Nanobody substitutions against a STAS domain-containing protein from Streptosporangiales

Target sequence: MYDRRPPRSRMTFETDDRARVTLVSHPFGLRITGEIDRGNRHLLAGALTWALLAGSHDIRLDLSGLTFIDVAGMRLIVTAAARLSSDREVILDPISPAVRRVLSLTGWDQAPGLRVCS

Starting nanobody, numbered sequentially along the chain: QVQLVESGGGLVQAGGSLRLSCAASGRTSSIATMAWFRQAPGKEREFVAAVFWRPIALYADSVKGRFTISRDNAKNTVFLQMNSLKPEDTAVYYCAAGNRIGWPDDPDNYPYWGQGTQVTVSS

Modelled complex:
């Protein structure tokens, strides 16, 4: 089963000057660039909530441009993956050195519903 | 079962600002998403912005950084603050509302539409 969308203009979530979250249609997901910390983590939480509710397929996160994320920010992603039905995953593809560092410190690369691609 | 009424349109010089309002009435407790679309003469209706969770909002790239959507859930009103207006922003602006979360630029997600308000940006 494939999630269908009408013709696309490019769409970006409300952001601050440190991070940008862009909606991606093929494959369904988000591109996240910049830095996520306490001051803007709520923006990531909102985008993930939308992705959980709006799509019916895997959620692919392009994190290649994410230059910093704290543990609490990564927990938002892990929690989103845990909320998916068993036939869906959050796919981190590709990841950045910042993301790899947090995954290594936490061991969350093995979290339920999460798949990590380098 | 939901009625939407836009206001705030008008004529403004390039570089100016306008604030659009859209008041929802009727069975408003079911509204999950409110959005603005626009249609310029001879063009297809296009997505401008949508809001569903505070502070969760999405914008078309053509307006990002210049326009801000906001929602007063207590009054079921959505606003569009339009700054740094350009002649290409000239269009009829439509308020839309829907009861489900989906792709914000898909008009089929919005069963309820306002009558539209004209925005004209002179150079």
């Amino acid at each position: 089963m494939y999630d269908r969308r009408p013709p696309r203009s490019r769409m970006t979530f409300e952001t601050d000057d440190r991070a940008r979250v862009t909606l991606v249609s093929h494959p369904f997901g988000l591109r996240i660039t910049g830095e996520i910390d306490r001051g803007n983590r709520h923006l990531l939480a909102g985008a993930l909530t939308w992705a959980l509710l709006a799509g019916s397929h895997d959620i692919r996160l392009d994190l290649s441009g994410l230059t910093f994320i704290d543990v609490a920010g990564m927990r938002l992603i892990v929690t989103a993956a845990a909320r998916l039905s068993s036939d869906r995953e959050v796919i981190l593809d590709p990841i950045s050195p910042a993301v790899r560092r947090v995954l290594s410190l936490t061991g969350w690369d093995q979290a339920p519903g999460l798949r990590v691609c380098s | 079962q939901v009625q939407l009424v836009e206001s705030g349109g008008g004529l403004v010089q390039a570089g100016g600002s306008l604030r659009l309002s859209c008041a929802a009435s009727g069975r408003t407790s079911s509204i999950a998403t409110m959005a603005w679309f626009r249609q310029a003469p001879g063009k297809e209706r296009e997505f401008v912005a949508a809001v569903f969770w505070r502070p969760i909002a999405l914008y078309a790239d053509s307006v990002k950084g210049r326009f801000t959507i906001s929602r007063d859930n207590a009054k079921n009103t959505v606003f569009l603050q339009m700054n740094s207006l350009k002649p290409e922003d000239t269009a009829v602006y439509y308020c839309a509302a829907g009861n489900r979360i989906g792709w914000p630029d898909d008009p089929d997600n919005y069963p309820y539409w306002g009558q539209g308000t004209q925005v004209t940006v002179s150079s």

Every structure and binding outcome here is computed, and none has been measured.

Design 1. The verdict on T33V/A57R is improved predicted binding. Binder position 33, in CDR1, makes no lasting target contact as either threonine or valine. In CDR2, A57 forms a backbone hydrogen bond with target E14; arginine keeps it, packs against E14 and adds a salt bridge. That charge pairing is a plausible source of the gain, although the substitutions are not tested separately. Both enter the current lead.

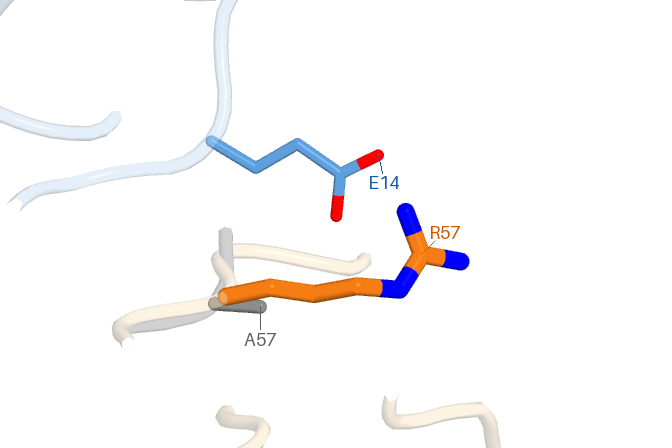
A57R beside target E14, with the old side chain in gray, the new one in orange and target residues in blue. Each close-up shows one of several predicted models, with close polar atoms joined by dashes; the description keeps to bonds found in a majority of the models.

Design 2. For the G102A variant, the interface is predicted to bind no differently. This CDR3 residue hydrogen-bonds through its backbone to W50, on a target helix, and alanine preserves the bond. Binder P104 loses its contact with W50 at no evident cost. A methyl group seems to fit without adding anything, and the current lead keeps glycine.

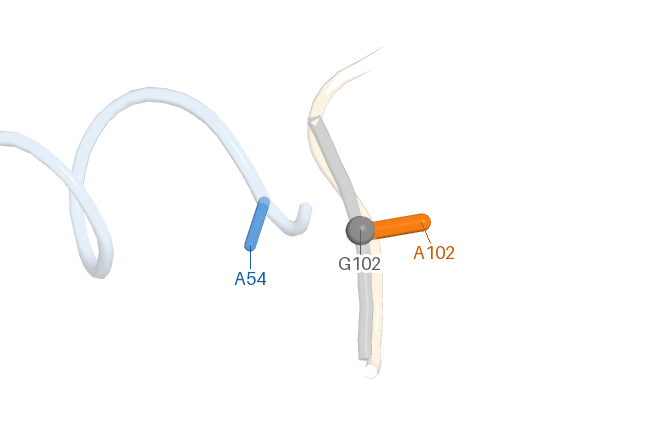
G102A shown with target A54.

Design 3. My read on R57I/L58Y is a probable large loss in predicted affinity. In the current lead, R57 pairs with target E14, while its CDR2 neighbor L58 rests against target F13 and L23. The variant has no reliable docked structure. Isoleucine cannot form the salt bridge, and tyrosine may crowd the hydrophobic patch, but we cannot apportion the blame. Neither is kept.

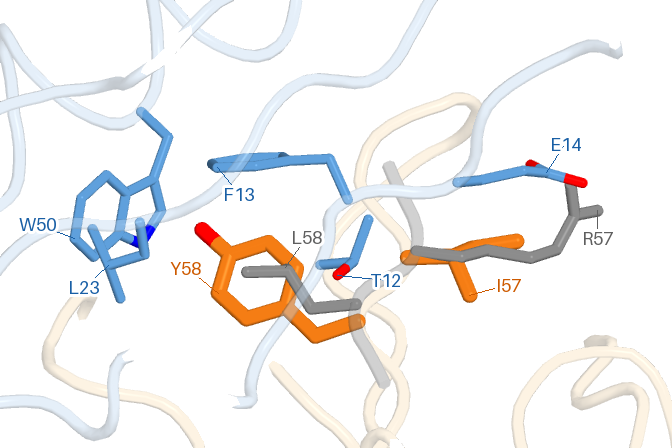
R57I/L58Y shown with target T12, F13, E14, L23 and W50.

Design 4. Under P104L, predicted binding is far worse. Binder P104, in CDR3, sits against target M11, L23 and W50; with leucine, the complex can no longer be modelled with confidence. Leucine is hydrophobic too, so that property alone is evidently insufficient. Proline's compact ring and its restraint on the backbone may both matter. Proline stays.

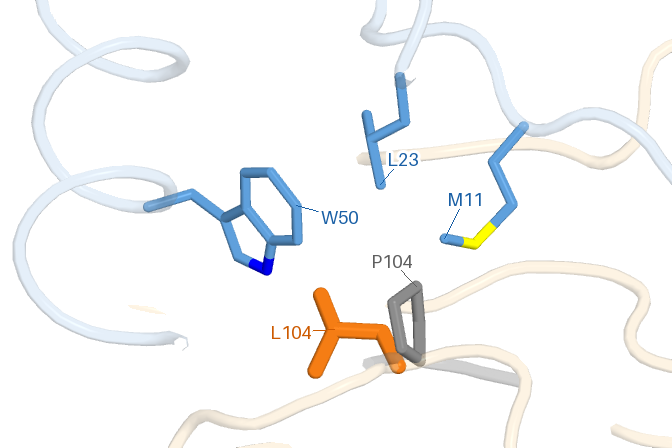
P104L shown with target M11, L23 and W50.

Design 5. The verdict on G102R is reduced predicted binding. The backbone hydrogen bond to target W50 gives way to a glancing contact, and binder D105 loses its salt bridge with target R8. Since alanine is tolerated here, the likely problem is that a long, charged side chain disturbs how CDR3 sits. The current lead is unchanged.

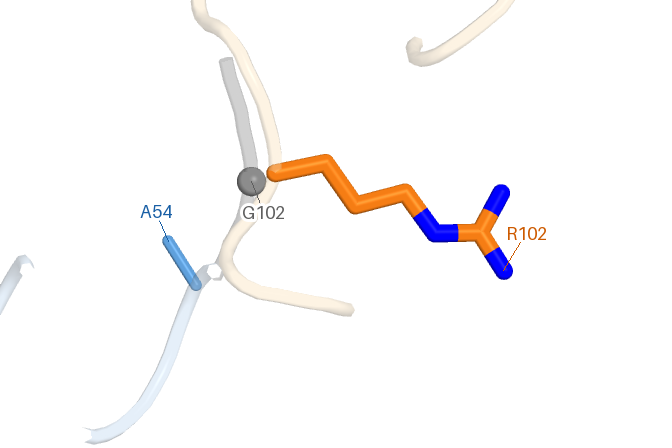
G102R shown with target A54.

Design 6. For the I56L variant, the modelled interface binds about as well as the current lead's. In CDR2, isoleucine lies against target F13, on a strand, and G46, on a helix. Leucine reaches the same residues, which suggests that this site is indifferent to where the side chain branches. I56 is retained.

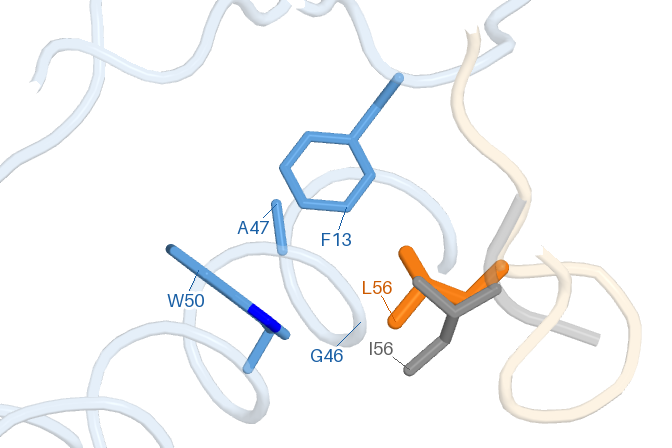
I56L shown with target F13, G46, A47 and W50.

Design 7. My read on F52W is probably no real difference in predicted affinity. Either aromatic side chain at this CDR2 position packs against target W50, and in the variant binder L58 also reaches target M11. There appears to be room for the larger ring but no reward for it, so F52 stays.

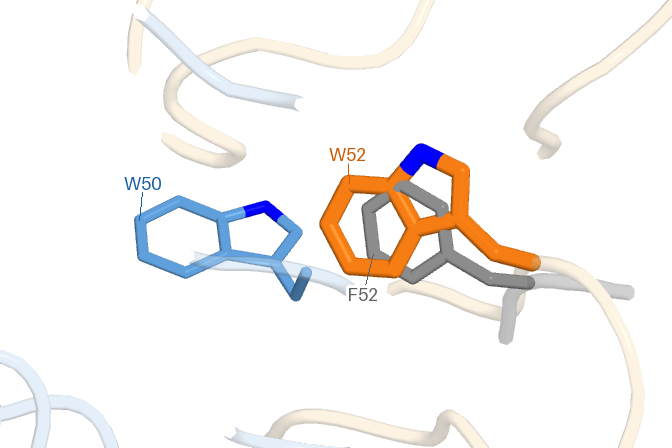
F52W shown with target W50.

Design 8. Under L58I, predicted binding is much better. Isoleucine contacts target F13 and L23, just as leucine does. Over in CDR3, binder W103 gains a contact with target V24, while P104 loses one with target W50. These small shifts do not explain so large a gain. One possibility is that isoleucine, being β-branched, favors the extended backbone with which binder residues 57 and 59 pair along the target strand. L58I joins the current lead.

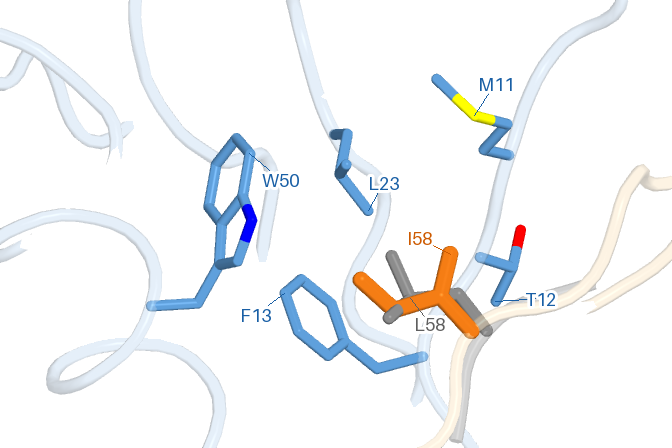
L58I shown with target M11, T12, F13, L23 and W50.

Design 9. The verdict on Y59R/G102D is weaker predicted binding. In CDR2, arginine keeps the backbone hydrogen bond to target T12 but loses tyrosine's packing against target E14. In CDR3, aspartate keeps the backbone bond to target W50; binder I101 gains contact with W50, and P104 slips off target L23. Either the lost ring or the new charge beside a hydrophobic surface could be responsible. Neither substitution is carried forward.

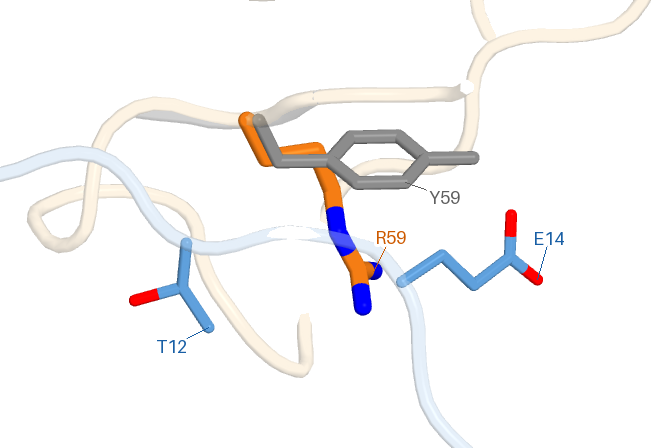
Y59R shown with target T12 and E14.

Design 10. For the W53G variant, the interface is predicted to bind better. Binder W53, in CDR2, touches target L53 in the starting design but has no persistent contact in the current lead, and glycine has none either. The effect is therefore probably indirect: binder I58 and P104 both gain contact with target W50. Removing the bulky ring, or freeing the backbone, may let the loops settle closer. W53G enters the current lead.

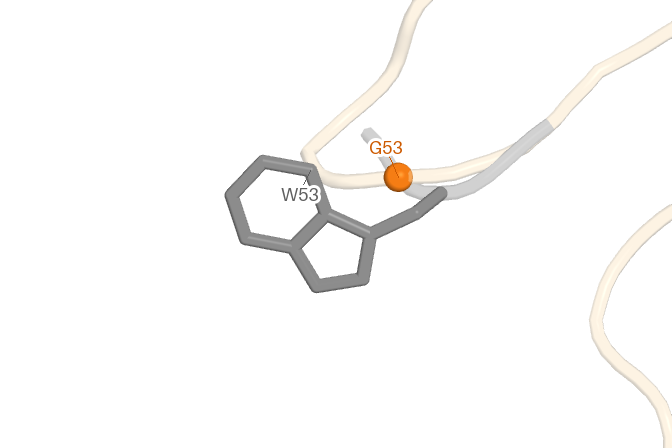
W53G, with no target residue near enough to be drawn.

Design 11. My read on I56S is probably no real change in predicted affinity. Isoleucine now contacts target F13, G46 and T49, of which serine keeps only F13, and binder I58 also loses target W50. In exchange, binder F52 reaches target F13, Y59 hydrogen-bonds to target E14, and I101 meets W50. These adjustments may offset the losses. Taken with I56L, this marks position 56 as tolerant, and the current lead keeps isoleucine.

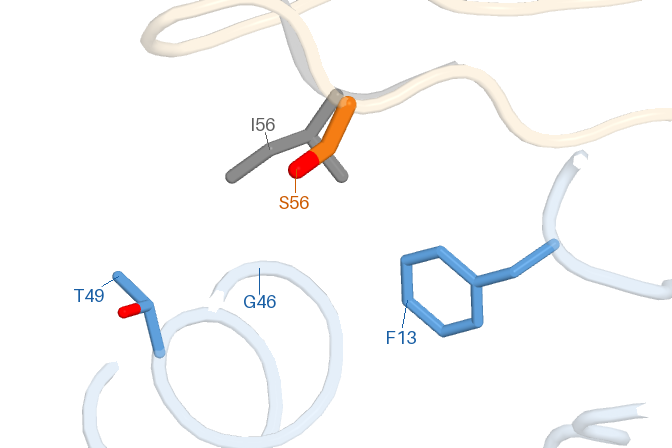
I56S shown with target F13, G46 and T49.

Design 12. Under W103Y/P104D, predicted binding is much worse. Binder W103, in CDR3, spreads across target R8, M11, L23, V24, S25, F28 and W50, whereas tyrosine only grazes target A54 and H57. Aspartate at 104 trades proline's hydrophobic packing for a hydrogen bond to W50. Binder G102 loses its own bond to W50, and I58 shifts from target L23 to M11. CDR3 appears to be dislodged, but because replacing P104 alone can be so damaging, the cost of W103Y is unknown. Both are discarded.

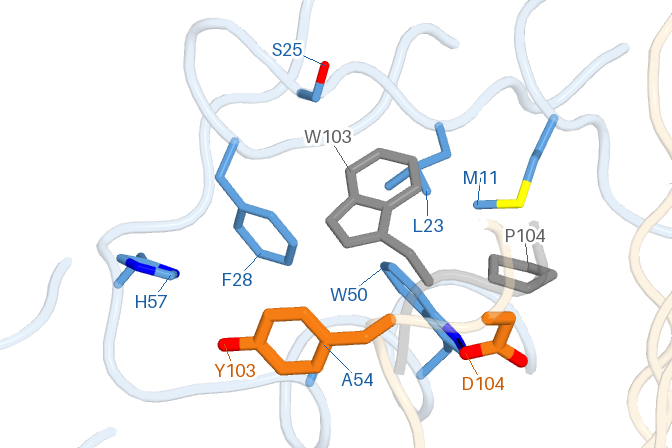
W103Y/P104D shown with target M11, L23, S25, F28, W50, A54 and H57.

Design 13. The verdict on R57K is essentially unchanged predicted binding. Lysine reproduces arginine's backbone hydrogen bond, packing and salt bridge with target E14. A long, positively charged side chain seems to be what suits this position, with no particular need for the guanidinium group. The current lead keeps R57.

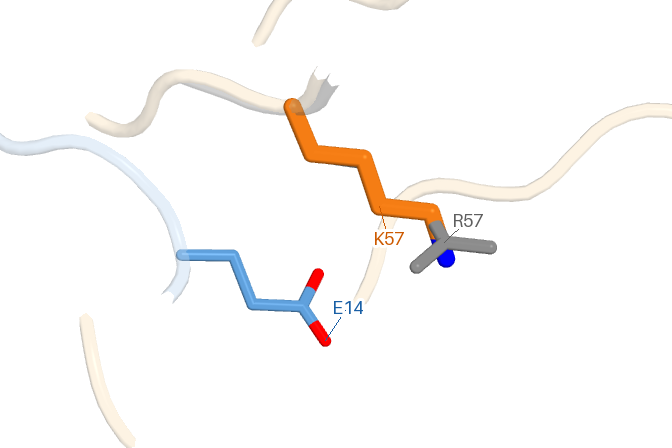
R57K shown with target E14.

Design 14. For the I58E variant, the interface is predicted to bind far worse. Binder I58 nestles among target F13, L23 and W50, and with glutamate no dependable binding arrangement emerges. Burying a carboxylate among these side chains would strip away its water without supplying a countercharge, which is a likely reason for the loss. Isoleucine stays.

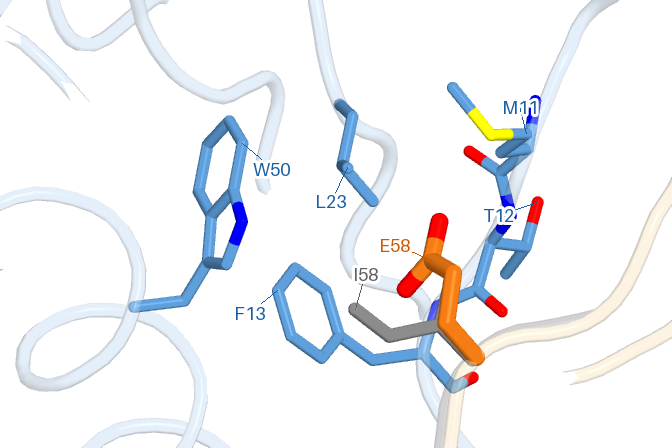
I58E, with the variant laid onto the earlier design's pose, shown with target M11, T12, F13, L23 and W50.

Design 15. My read on P104T is a probable steep drop in predicted affinity. Threonine only brushes target M11, L23 and W50, where proline packs against them, and binder W103 loses target L23 as well. Both the larger leucine and the small, polar threonine fare badly, so proline probably supplies a fit and a loop shape that neither can copy. It remains in the current lead.

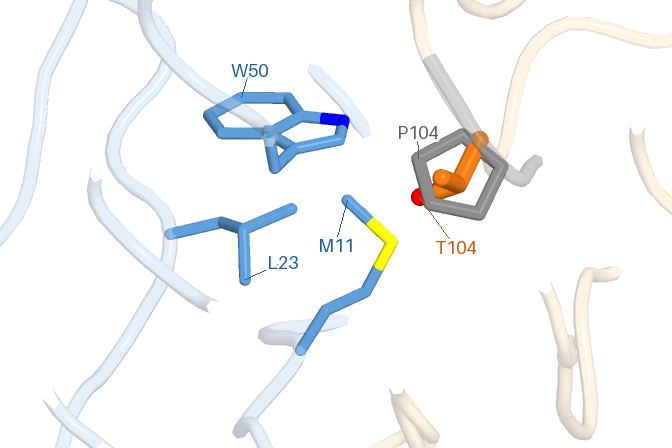
P104T shown with target M11, L23 and W50.

Design 16. Under D105W, modelled binding is far worse. Binder D105, in CDR3, lies against target R8 and M11 and forms a salt bridge with R8. Tryptophan instead contacts target P7, M11 and L23. Binder I101 gains target W50 and D106 pairs with target R4, but W103 loses M11, I58 loses L23 and I56 loses target T49. The large ring seems to compete for surface that other binder residues already use. It is not kept.

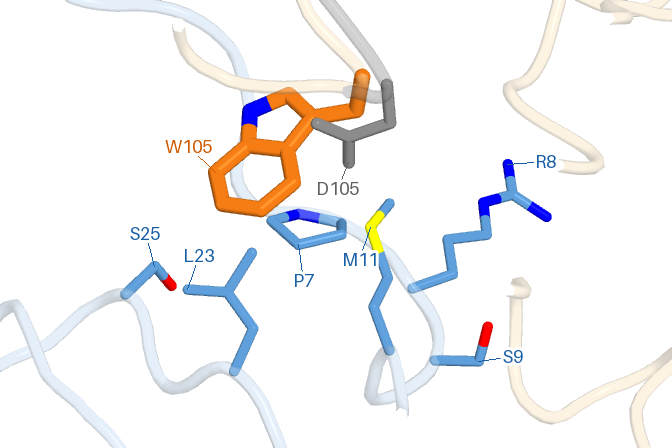
D105W shown with target P7, R8, S9, M11, L23 and S25.

Design 17. The verdict on G102H is reduced predicted binding. The backbone hydrogen bond to target W50 survives, while binder P104 loses W50 and I58 gains target M11. These contacts explain little, since G102A sheds the same P104 contact without penalty. Across the series, glycine and alanine are tolerated and every variant with a larger residue here falls behind, which suggests limited space. Glycine stays.

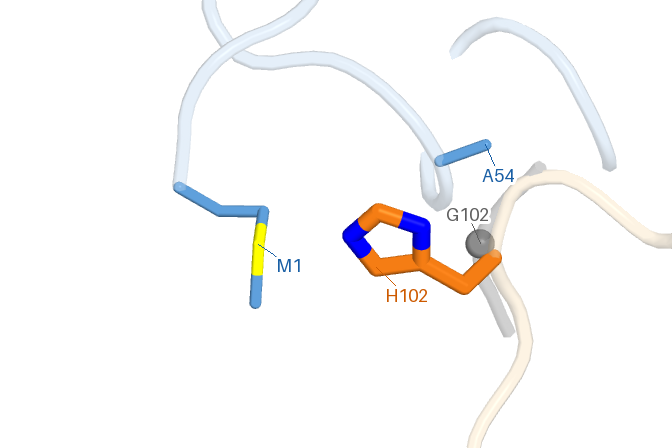
G102H shown with target M1 and A54.

Design 18. For the D105N variant, the interface is predicted to bind no differently. Asparagine gives up the packing and salt bridge with target R8, keeps target M11 and picks up target P7. The salt bridge thus appears dispensable, and its loss is unlikely to account for the results with D105W or G102R. Size seems to matter more than charge at 105. The current lead keeps aspartate.

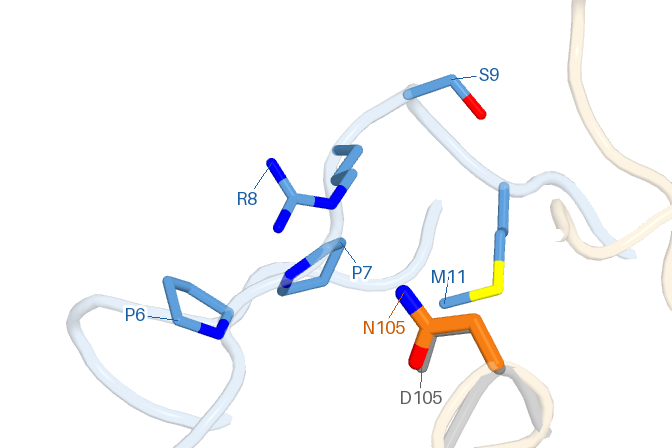
D105N shown with target P6, P7, R8, S9 and M11.

The best design overall is design 10, which carries T33V/W53G/A57R/L58I. Its interface is modelled with confidence, and it is predicted to bind far better than the starting nanobody.

Final sequence: QVQLVESGGGLVQAGGSLRLSCAASGRTSSIAVMAWFRQAPGKEREFVAAVFGRPIRIYADSVKGRFTISRDNAKNTVFLQMNSLKPEDTAVYYCAAGNRIGWPDDPDNYPYWGQGTQVTVSS

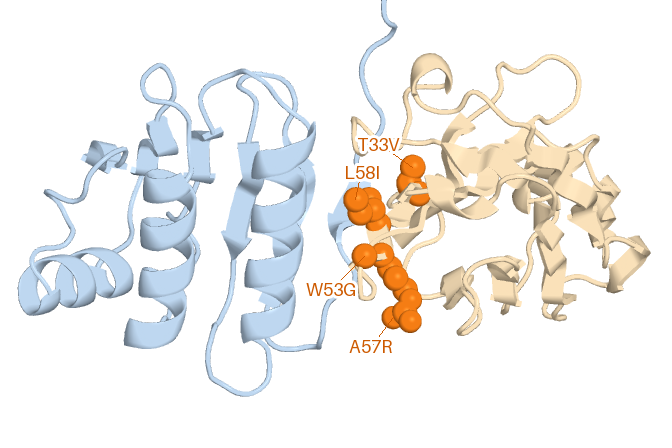
The whole final complex, with the target in pale blue, the binder in pale orange and the side chains that differ from the start as orange spheres.

The predictions favor a binder that pairs with the target's strand and covers the hydrophobic surface beside it. Binder residues 57, 59 and 61 form backbone hydrogen bonds with target E14, T12 and R10, respectively. Arginine or lysine at 57 complements E14, and Y59 packs against it. Framework D61, never varied here, also forms a salt bridge with target R20.

On the hydrophobic surface, the predictions favor isoleucine at binder position 58, against target F13, L23 and W50, and proline at 104, against target M11, L23 and W50. Binder W103 makes the broadest contact and is prudent to keep, although it is never changed alone. Position 102 suits glycine or alanine, with its backbone bonded to W50, and 105 suits aspartate or asparagine. Glycine is preferred to tryptophan at 53. There is more freedom at 52, where either phenylalanine or tryptophan serves, and at 56, which accepts leucine or serine.

The changes to avoid, on these predictions, are a negative charge at 58, replacement of P104, and bulky side chains at 102 or 105.